# Side-chain replacements in a nanobody against a bacterial DUF2237 protein

The target was a bacterial DUF2237 domain-containing protein.

Target sequence: MEMDESINVFGEALVGCGGDPVTGFFRDNKCNTSPQDVGSHTICIEASQQFLEFSRFKGNDLSTPRPEFNFDGIKPGDTWCLCAERWLEAYQGDRAPRVHLRKTHIKALEVVPIEILKKYALDLS

Starting nanobody (VHH): QLQLVESGGGLVQAGGSMRLSCAASRNIINYNMGWHRQAPGKQRELVAKIDGTITTYADSVKGRFTISRDNTKNTVYLQMNSLKVEDTAVYYCAAQLDGSAQVYWGQGTQVTVSS

This is the structural model for those sequences.
């Protein structure tokens, strides 16, 4: 399993995306990815109540615990490596959560333009 | 626990069309679904994915391939048009839930495009 280079949207070293809950495709608390990352878990979000409700409605339920996968569910305020396409879906529905750009993998830009992500950034100032 | 079975591969002439199917052993409504392929001597690569309402395609297949899903049949499709010799590969169906590191893969189906 080959991990793509660990670089954020600015071309700098990717910063970790929390650690409670444990996140990332590799479960290393970074939004690293590889060609085998079907979910493209590249965008580090701070979850909001509105996003979590929207996500559940759209079939990507992140709130309900799944003990079989050691997943306790996401609460408002938690950081999470979200599927880039699911972020875009939420953006189109006016429910996208805020993001940490330095913790977001550069591959996210294949799905969402940087100028759109910047409107939701928590770490530009 | 999720099992995926690909079908529909075979031999096809360049310029032709083929539709792959991926049958899932249970409901897939909550899964991010995709097709990957692996040509001899190459690494497995993304072809297409459908995550919620968003579809994404590799540049090499844009305009020629279409991914779709039928949740009532627990099936994902890949319609391949204008096939080229370089599309020759084993095609794999993949599935993943957000919140899980587990990726489920099918066994693969061979697609061979002859000139």
């Amino acid at each position: 399993m080959e991990m793509d280079e660990s670089i954020n949207v600015f071309g700098e070293a990717l910063v970790g995306c929390g650690g409670d809950p444990v996140t990332g495709f590799f479960r290393d608390n970074k939004c690293n990815t590889s060609p085998q990352d079907v979910g493209s878990h590249t965008i580090c979000i701070e979850a909001s109540q509105q996003f979590l409700e929207f996500s559940r409605f759209k079939g990507n339920d992140l709130s309900t615990p799944r003990p079989e996968f050691n997943f306790d569910g996401i609460k408002p305020g938690d950081t999470w490596c979200l599927c880039a396409e699911r972020w875009l879906e939420a953006y189109q529905g006016d429910r996208a959560p805020r993001v940490h750009l330095r913790k977001t993998h550069i591959k996210a830009l294949e799905v969402v333009p940087i100028e759109i992500l910047k409107k939701y950034a928590l770490d530009l100032s | 626990q999720l099992q995926l079975v690909e079908s529909g591969g075979g031999l096809v002439q360049a310029g032709g069309s083929m539709r792959l199917s991926c049958a899932a052993s249970r409901n897939i409504i909550n899964y991010n679904m995709g097709w990957h392929r692996q040509a001899p001597g190459k690494q497995r690569e993304l072809v297409a994915k459908i995550d919620g309402t968003i579809t994404t395609y590799a540049d090499s297949v844009k305009g020629r391939f279409t991914i779709s899903r039928d949740n009532t049949k627990n099936t994902v499709y890949l319609q391949m048009n204008s096939l080229k010799v370089e599309d020759t590969a084993v095609y794999y169906c993949a599935a993943q839930l957000d919140g899980s590191a587990q990726v489920y893969w099918g066994q693969g189906t061979q697609v061979t495009v002859s000139s």

All structures and outcomes described here were computed, and none rests on a binding measurement.

## 1. Q96L

The CDR3 replacement Q96L scored below the starting design. Glutamine had hydrogen-bonded to the backbone of target G39, which a leucine side chain cannot do. The variant could not be placed reliably on the target, so this explanation remained tentative.

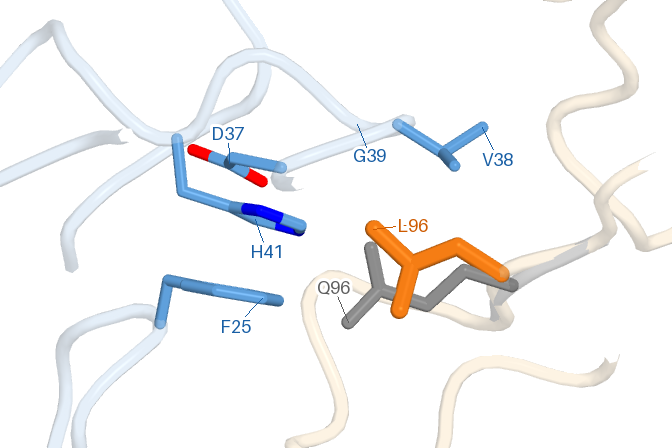
Q96L laid onto the starting pose, with the old side chain gray, the new one orange and target residues, including V38 and G39, blue. In every panel, a dashed line is a polar contact in that particular model; a bond that most other predictions lack is treated as absent in the text.

## 2. D51V

D51V, in CDR2, was superior by the score and was carried forward. Aspartate had rested against target C83 and E85, bringing like charges together. Valine kept those contacts and added target R86, probably benefiting from the removal of repulsion with E85. Target R86 also exchanged a hydrogen bond with binder N32 for a salt bridge with binder D98.

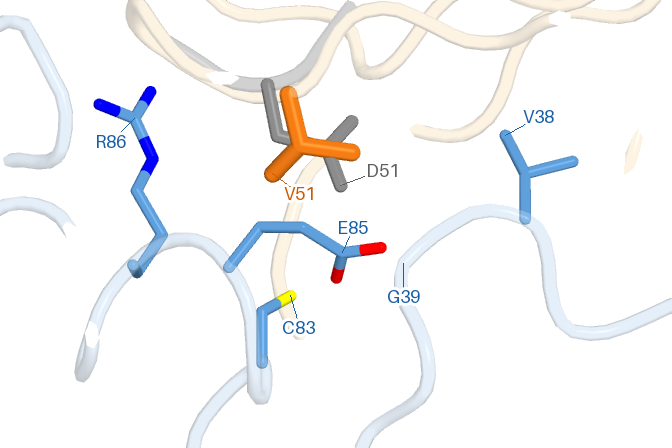
D51V beside target C83, E85 and R86.

## 3. N32W

With N32W in CDR1, the design scored far below the best design so far. Asparagine had lain against target V38 and G39, whereas tryptophan met G39, H41, C83 and R86. Its bulk may have disturbed its neighbours, since binder K49 and Q96 stopped packing against target V38 and binder D98 lost its salt bridge.

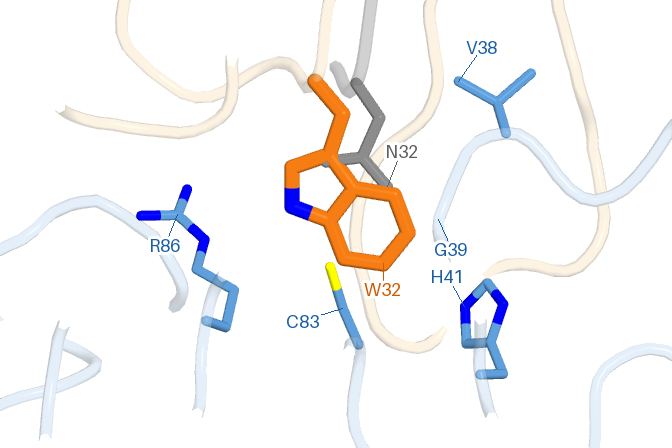
N32W among target V38, G39, H41, C83 and R86.

## 4. Q96L+V103P

The CDR3 pair Q96L+V103P was inferior by the score. Glutamine had hydrogen-bonded to the target backbone at V38 and G39, while leucine merely touched target H41. Proline preserved valine's contact with target F25. The lost bonds were a plausible cause, although proline's effect was not isolated.

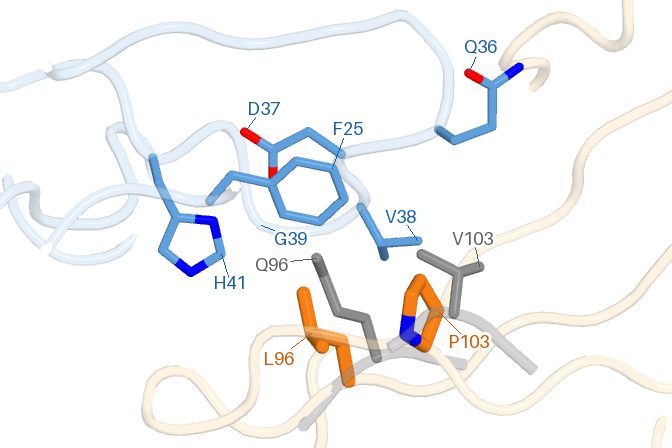
Q96L+V103P near target F25, V38, G39 and H41.

## 5. S100N

S100N scored about level with the best design so far and was not kept. Serine at this CDR3 position only grazed target F25, R27 and H41. Asparagine did likewise while also brushing F69, so neither appeared to contribute much.

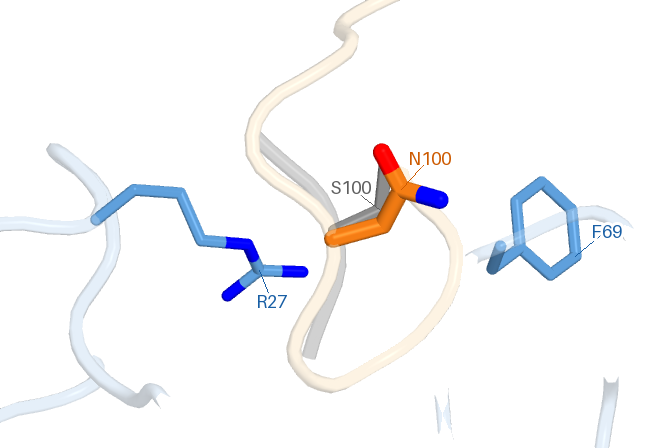
S100N with target R27 and F69.

## 6. Q96K

Q96K left the score essentially unchanged, and glutamine stayed. Lysine lay against target F25 and H41, but gave up the backbone hydrogen bonds and approached the like charge of target R27. The contacts did not explain why this was tolerated.

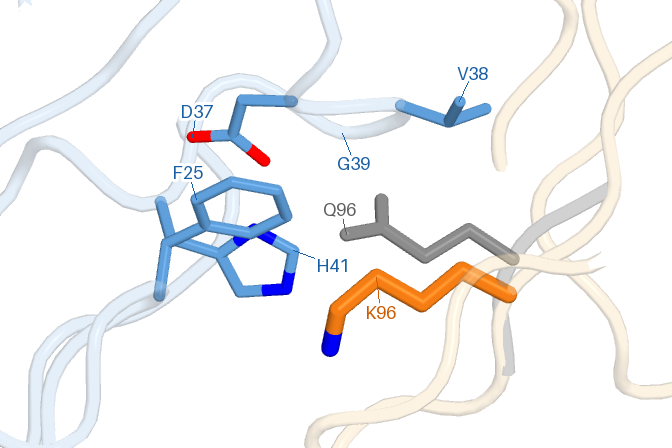
Q96K beside target F25, V38, G39 and H41.

## 7. N32S

The CDR1 replacement N32S scored on a par with the best design so far and was not adopted. Asparagine's packing against target V38 and G39 dwindled to a faint touch of V38 by serine, suggesting that it was dispensable.

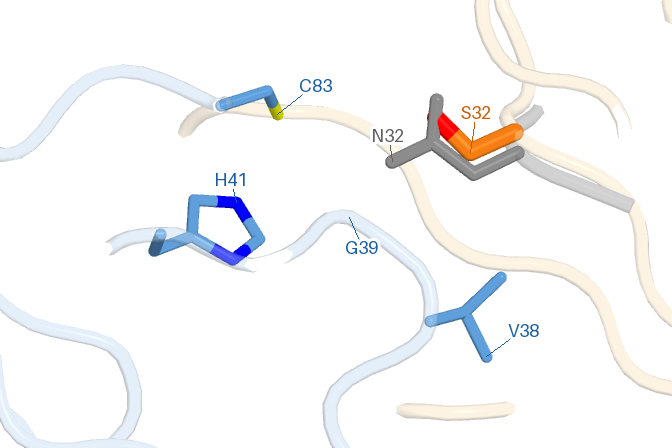
N32S near target V38 and G39.

## 8. I29F+L97W

I29F+L97W scored above the best design so far and took its place. In CDR1, phenylalanine reached target K58 and G59, where isoleucine had made no lasting contact. In CDR3, leucine had touched only target F69, whereas tryptophan spanned R66, F69 and F71. A broad ring suits such a patch of arginine and aromatic residues, but either replacement could have supplied the gain.

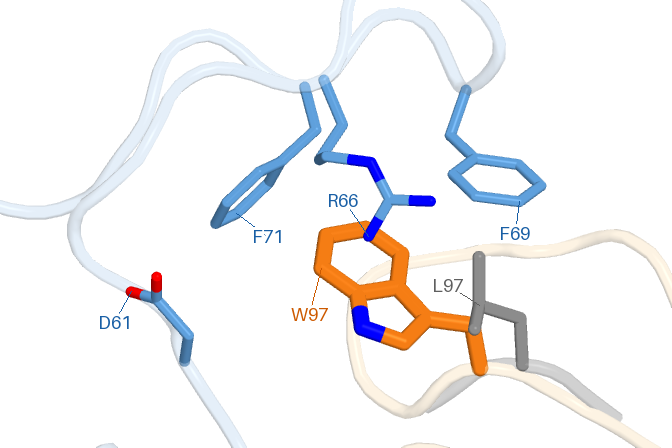
L97W against target R66, F69 and F71.

## 9. A101P

A101P made no appreciable difference to the score and was set aside. Alanine in CDR3 had skimmed target F25 and R27, and proline settled against R27. Elsewhere, binder H36 gained a hydrogen bond to the backbone of target P35 and binder Y104 left target F69, changes that may have balanced out.

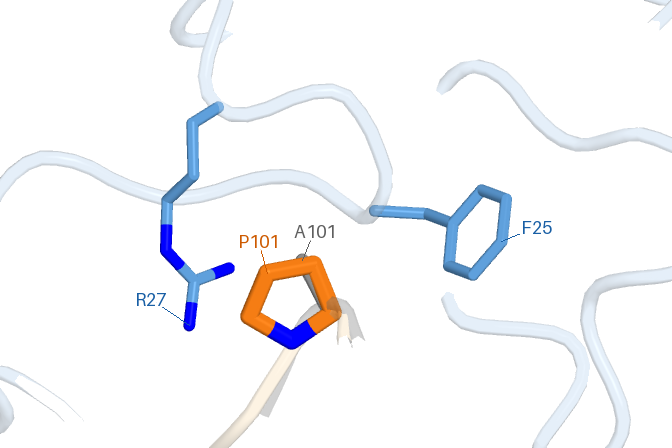
A101P beside target F25 and R27.

## 10. D98S+A101Y

By the score, D98S+A101Y was superior, and both CDR3 replacements were retained. Serine kept a hydrogen bond to target H41 but lost aspartate's bond to N60. Tyrosine reached much further than alanine, fitting against target T23, G24, F25, H41 and W80 and hydrogen-bonding to T23 and the backbone of G24 and C81. Its ring and hydroxyl seemed well matched to this aromatic and polar pocket, although this design did not separate the two replacements.

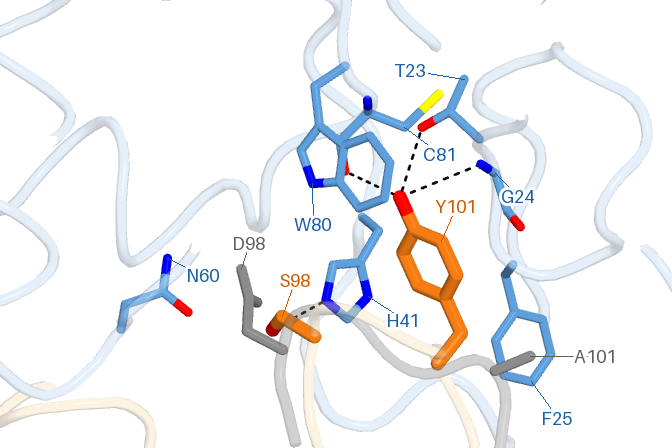
D98S+A101Y among target T23, G24, F25, H41, N60, W80 and C81.

## 11. S98D+G99Y

S98D+G99Y scored below the best design so far. Aspartate recovered its bond to target N60. Where glycine had made only glancing contacts, tyrosine hydrogen-bonded to target R66 and lay against R66, F69, F71 and W80. Binder W97, however, lost R66 and F71, which suggested that the two CDR3 rings competed for one surface.

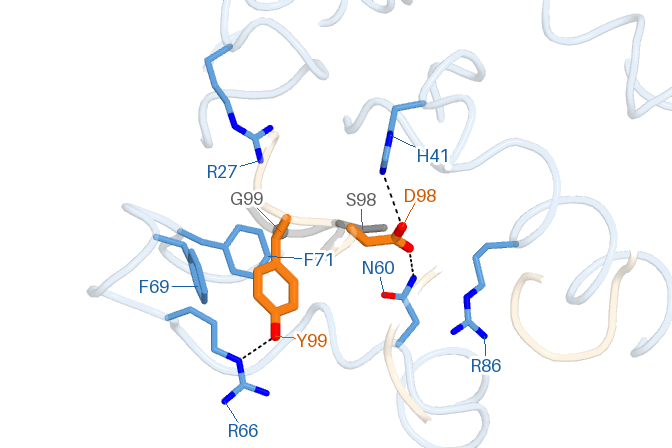
S98D+G99Y near target H41, N60, R66, F69 and F71.

## 12. M33V+W97K

The design carrying M33V+W97K proved inferior by the score. CDR1 position 33 scarcely reached target V38 with either side chain. Lysine at 97 found no steady partner, leaving tryptophan's contacts with target R66, F69 and F71 unreplaced. That loss was the likelier cause, though M33V could not be excluded.

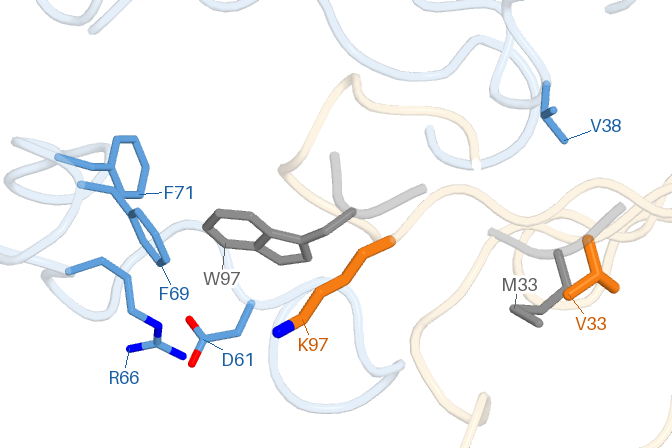
M33V+W97K with target V38, R66, F69 and F71.

## 13. I54Y

I54Y, in CDR2, scored above the best design so far and was carried forward. Isoleucine had rested on the target helix at E85 and L88. Tyrosine extended this contact to E89 and hydrogen-bonded to Q92, probably because its longer ring could cover the helix while delivering a hydroxyl to a polar partner.

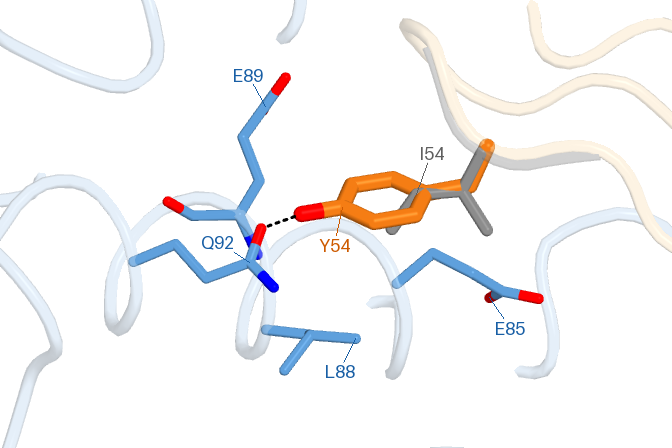
I54Y along target E85, L88, E89 and Q92.

## 14. G34S+Y54I

G34S+Y54I was far inferior by the score. Restoring isoleucine removed the bond to target Q92 and undid the preceding gain. CDR1 position 34 hardly touched target V38 before or after, yet binder N32 and K49 both lost their packing against V38. Serine may therefore have added to the penalty by displacing its neighbours.

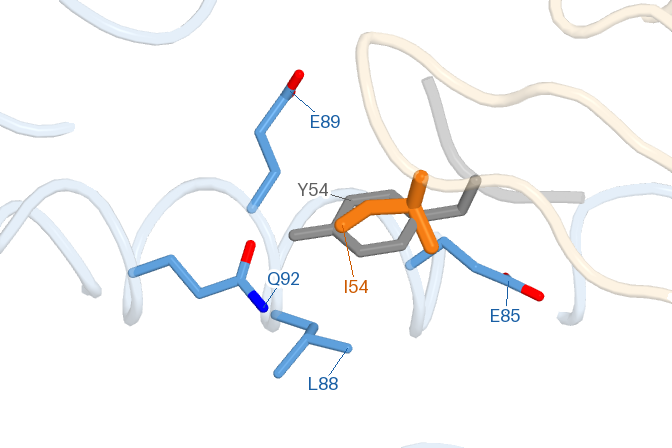
Y54I beside target E85, L88, E89 and Q92.

## 15. Q96V

With Q96V, the design scored far below the best design so far. Glutamine had hydrogen-bonded to target D37 and the backbone of V38 and G39, and had touched V38 and H41. Valine kept only the packing against V38. Since leucine also scored lower while lysine was tolerated, this CDR3 position appeared to prefer a long side chain with a polar tip.

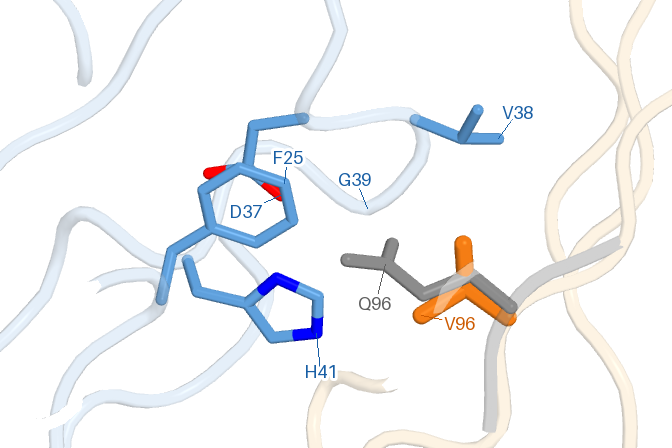
Q96V near target D37, V38, G39 and H41.

## 16. Y101Q

The CDR3 replacement Y101Q was inferior by the score. Tyrosine had filled the pocket around target F25, H41 and W80, hydrogen-bonding to T23, W80 and the backbone of G24 and C81. Glutamine retained only contact with target R27, so polarity without the ring was apparently insufficient.

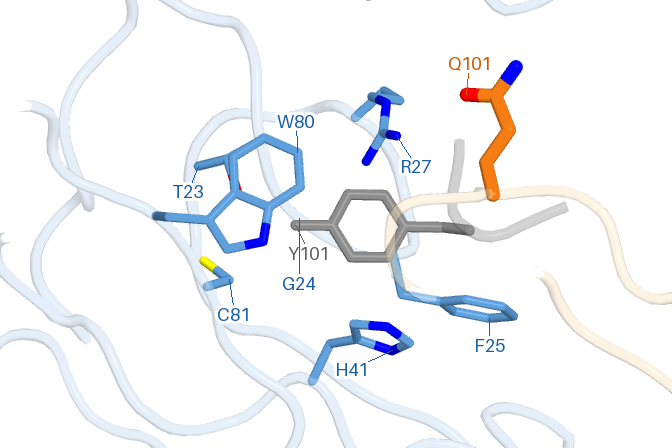
Y101Q among target T23, G24, F25, R27, H41, W80 and C81.

## 17. Y101I

Y101I scored far below the best design so far. Isoleucine met target F25 and F26 but lost all of tyrosine's hydrogen bonds and most of its packing. A short, branched hydrocarbon probably lacked both the reach and the polar group that this pocket favored.

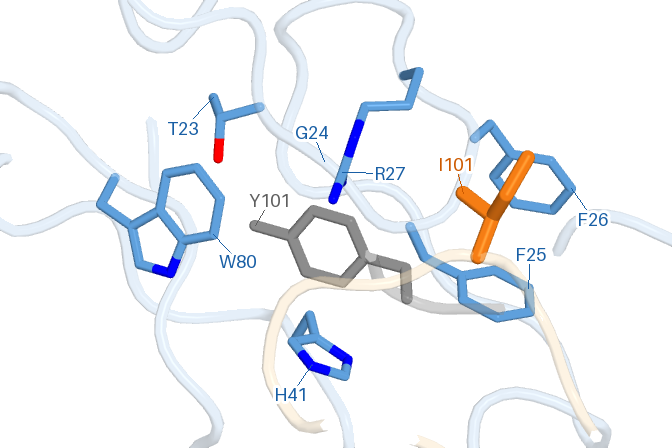
Y101I with target T23, F25, F26, H41 and W80.

## The best design and the target's preferences

The best design overall was design 13, carrying I29F+D51V+I54Y+L97W+D98S+A101Y. It scored far above the start, and its interface was predicted with confidence.

Final sequence: QLQLVESGGGLVQAGGSMRLSCAASRNIFNYNMGWHRQAPGKQRELVAKIVGTYTTYADSVKGRFTISRDNTKNTVYLQMNSLKVEDTAVYYCAAQWSGSYQVYWGQGTQVTVSS

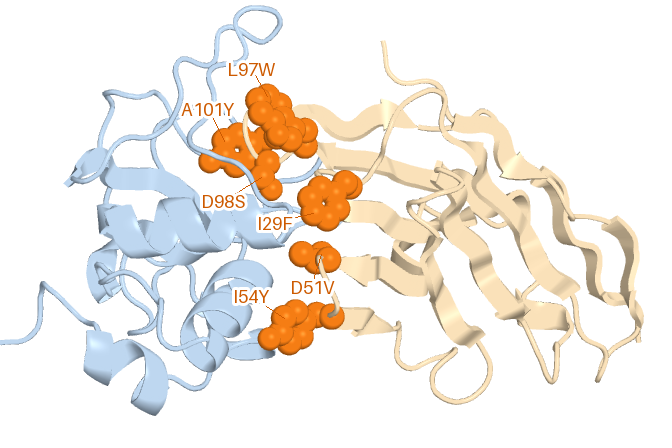
The final complex, with the target pale blue, the binder pale orange and side chains that differ from the start as orange spheres.

The predictions favored an interface carried largely by CDR3. This meant tyrosine at binder position 101 for the pocket around target F25 and W80, and a long polar residue such as glutamine at 96 for the target loop from D37 to G39. Tryptophan at 97 suited target R66, F69 and F71, although it, like binder F29 and S98, was only assessed in paired replacements. In CDR2, the models preferred uncharged valine at 51 and tyrosine at 54 along the target helix, while binder K49 kept a salt bridge with target E85.

The predictions disfavored an acidic residue at binder position 51, tryptophan's bulk at 32, leucine or valine at 96, and loss of the tyrosine at 101. Less certainly, they argued against enlarging the binder's glycines at 34 and 99, where added side chains coincided with the loss of neighbouring contacts.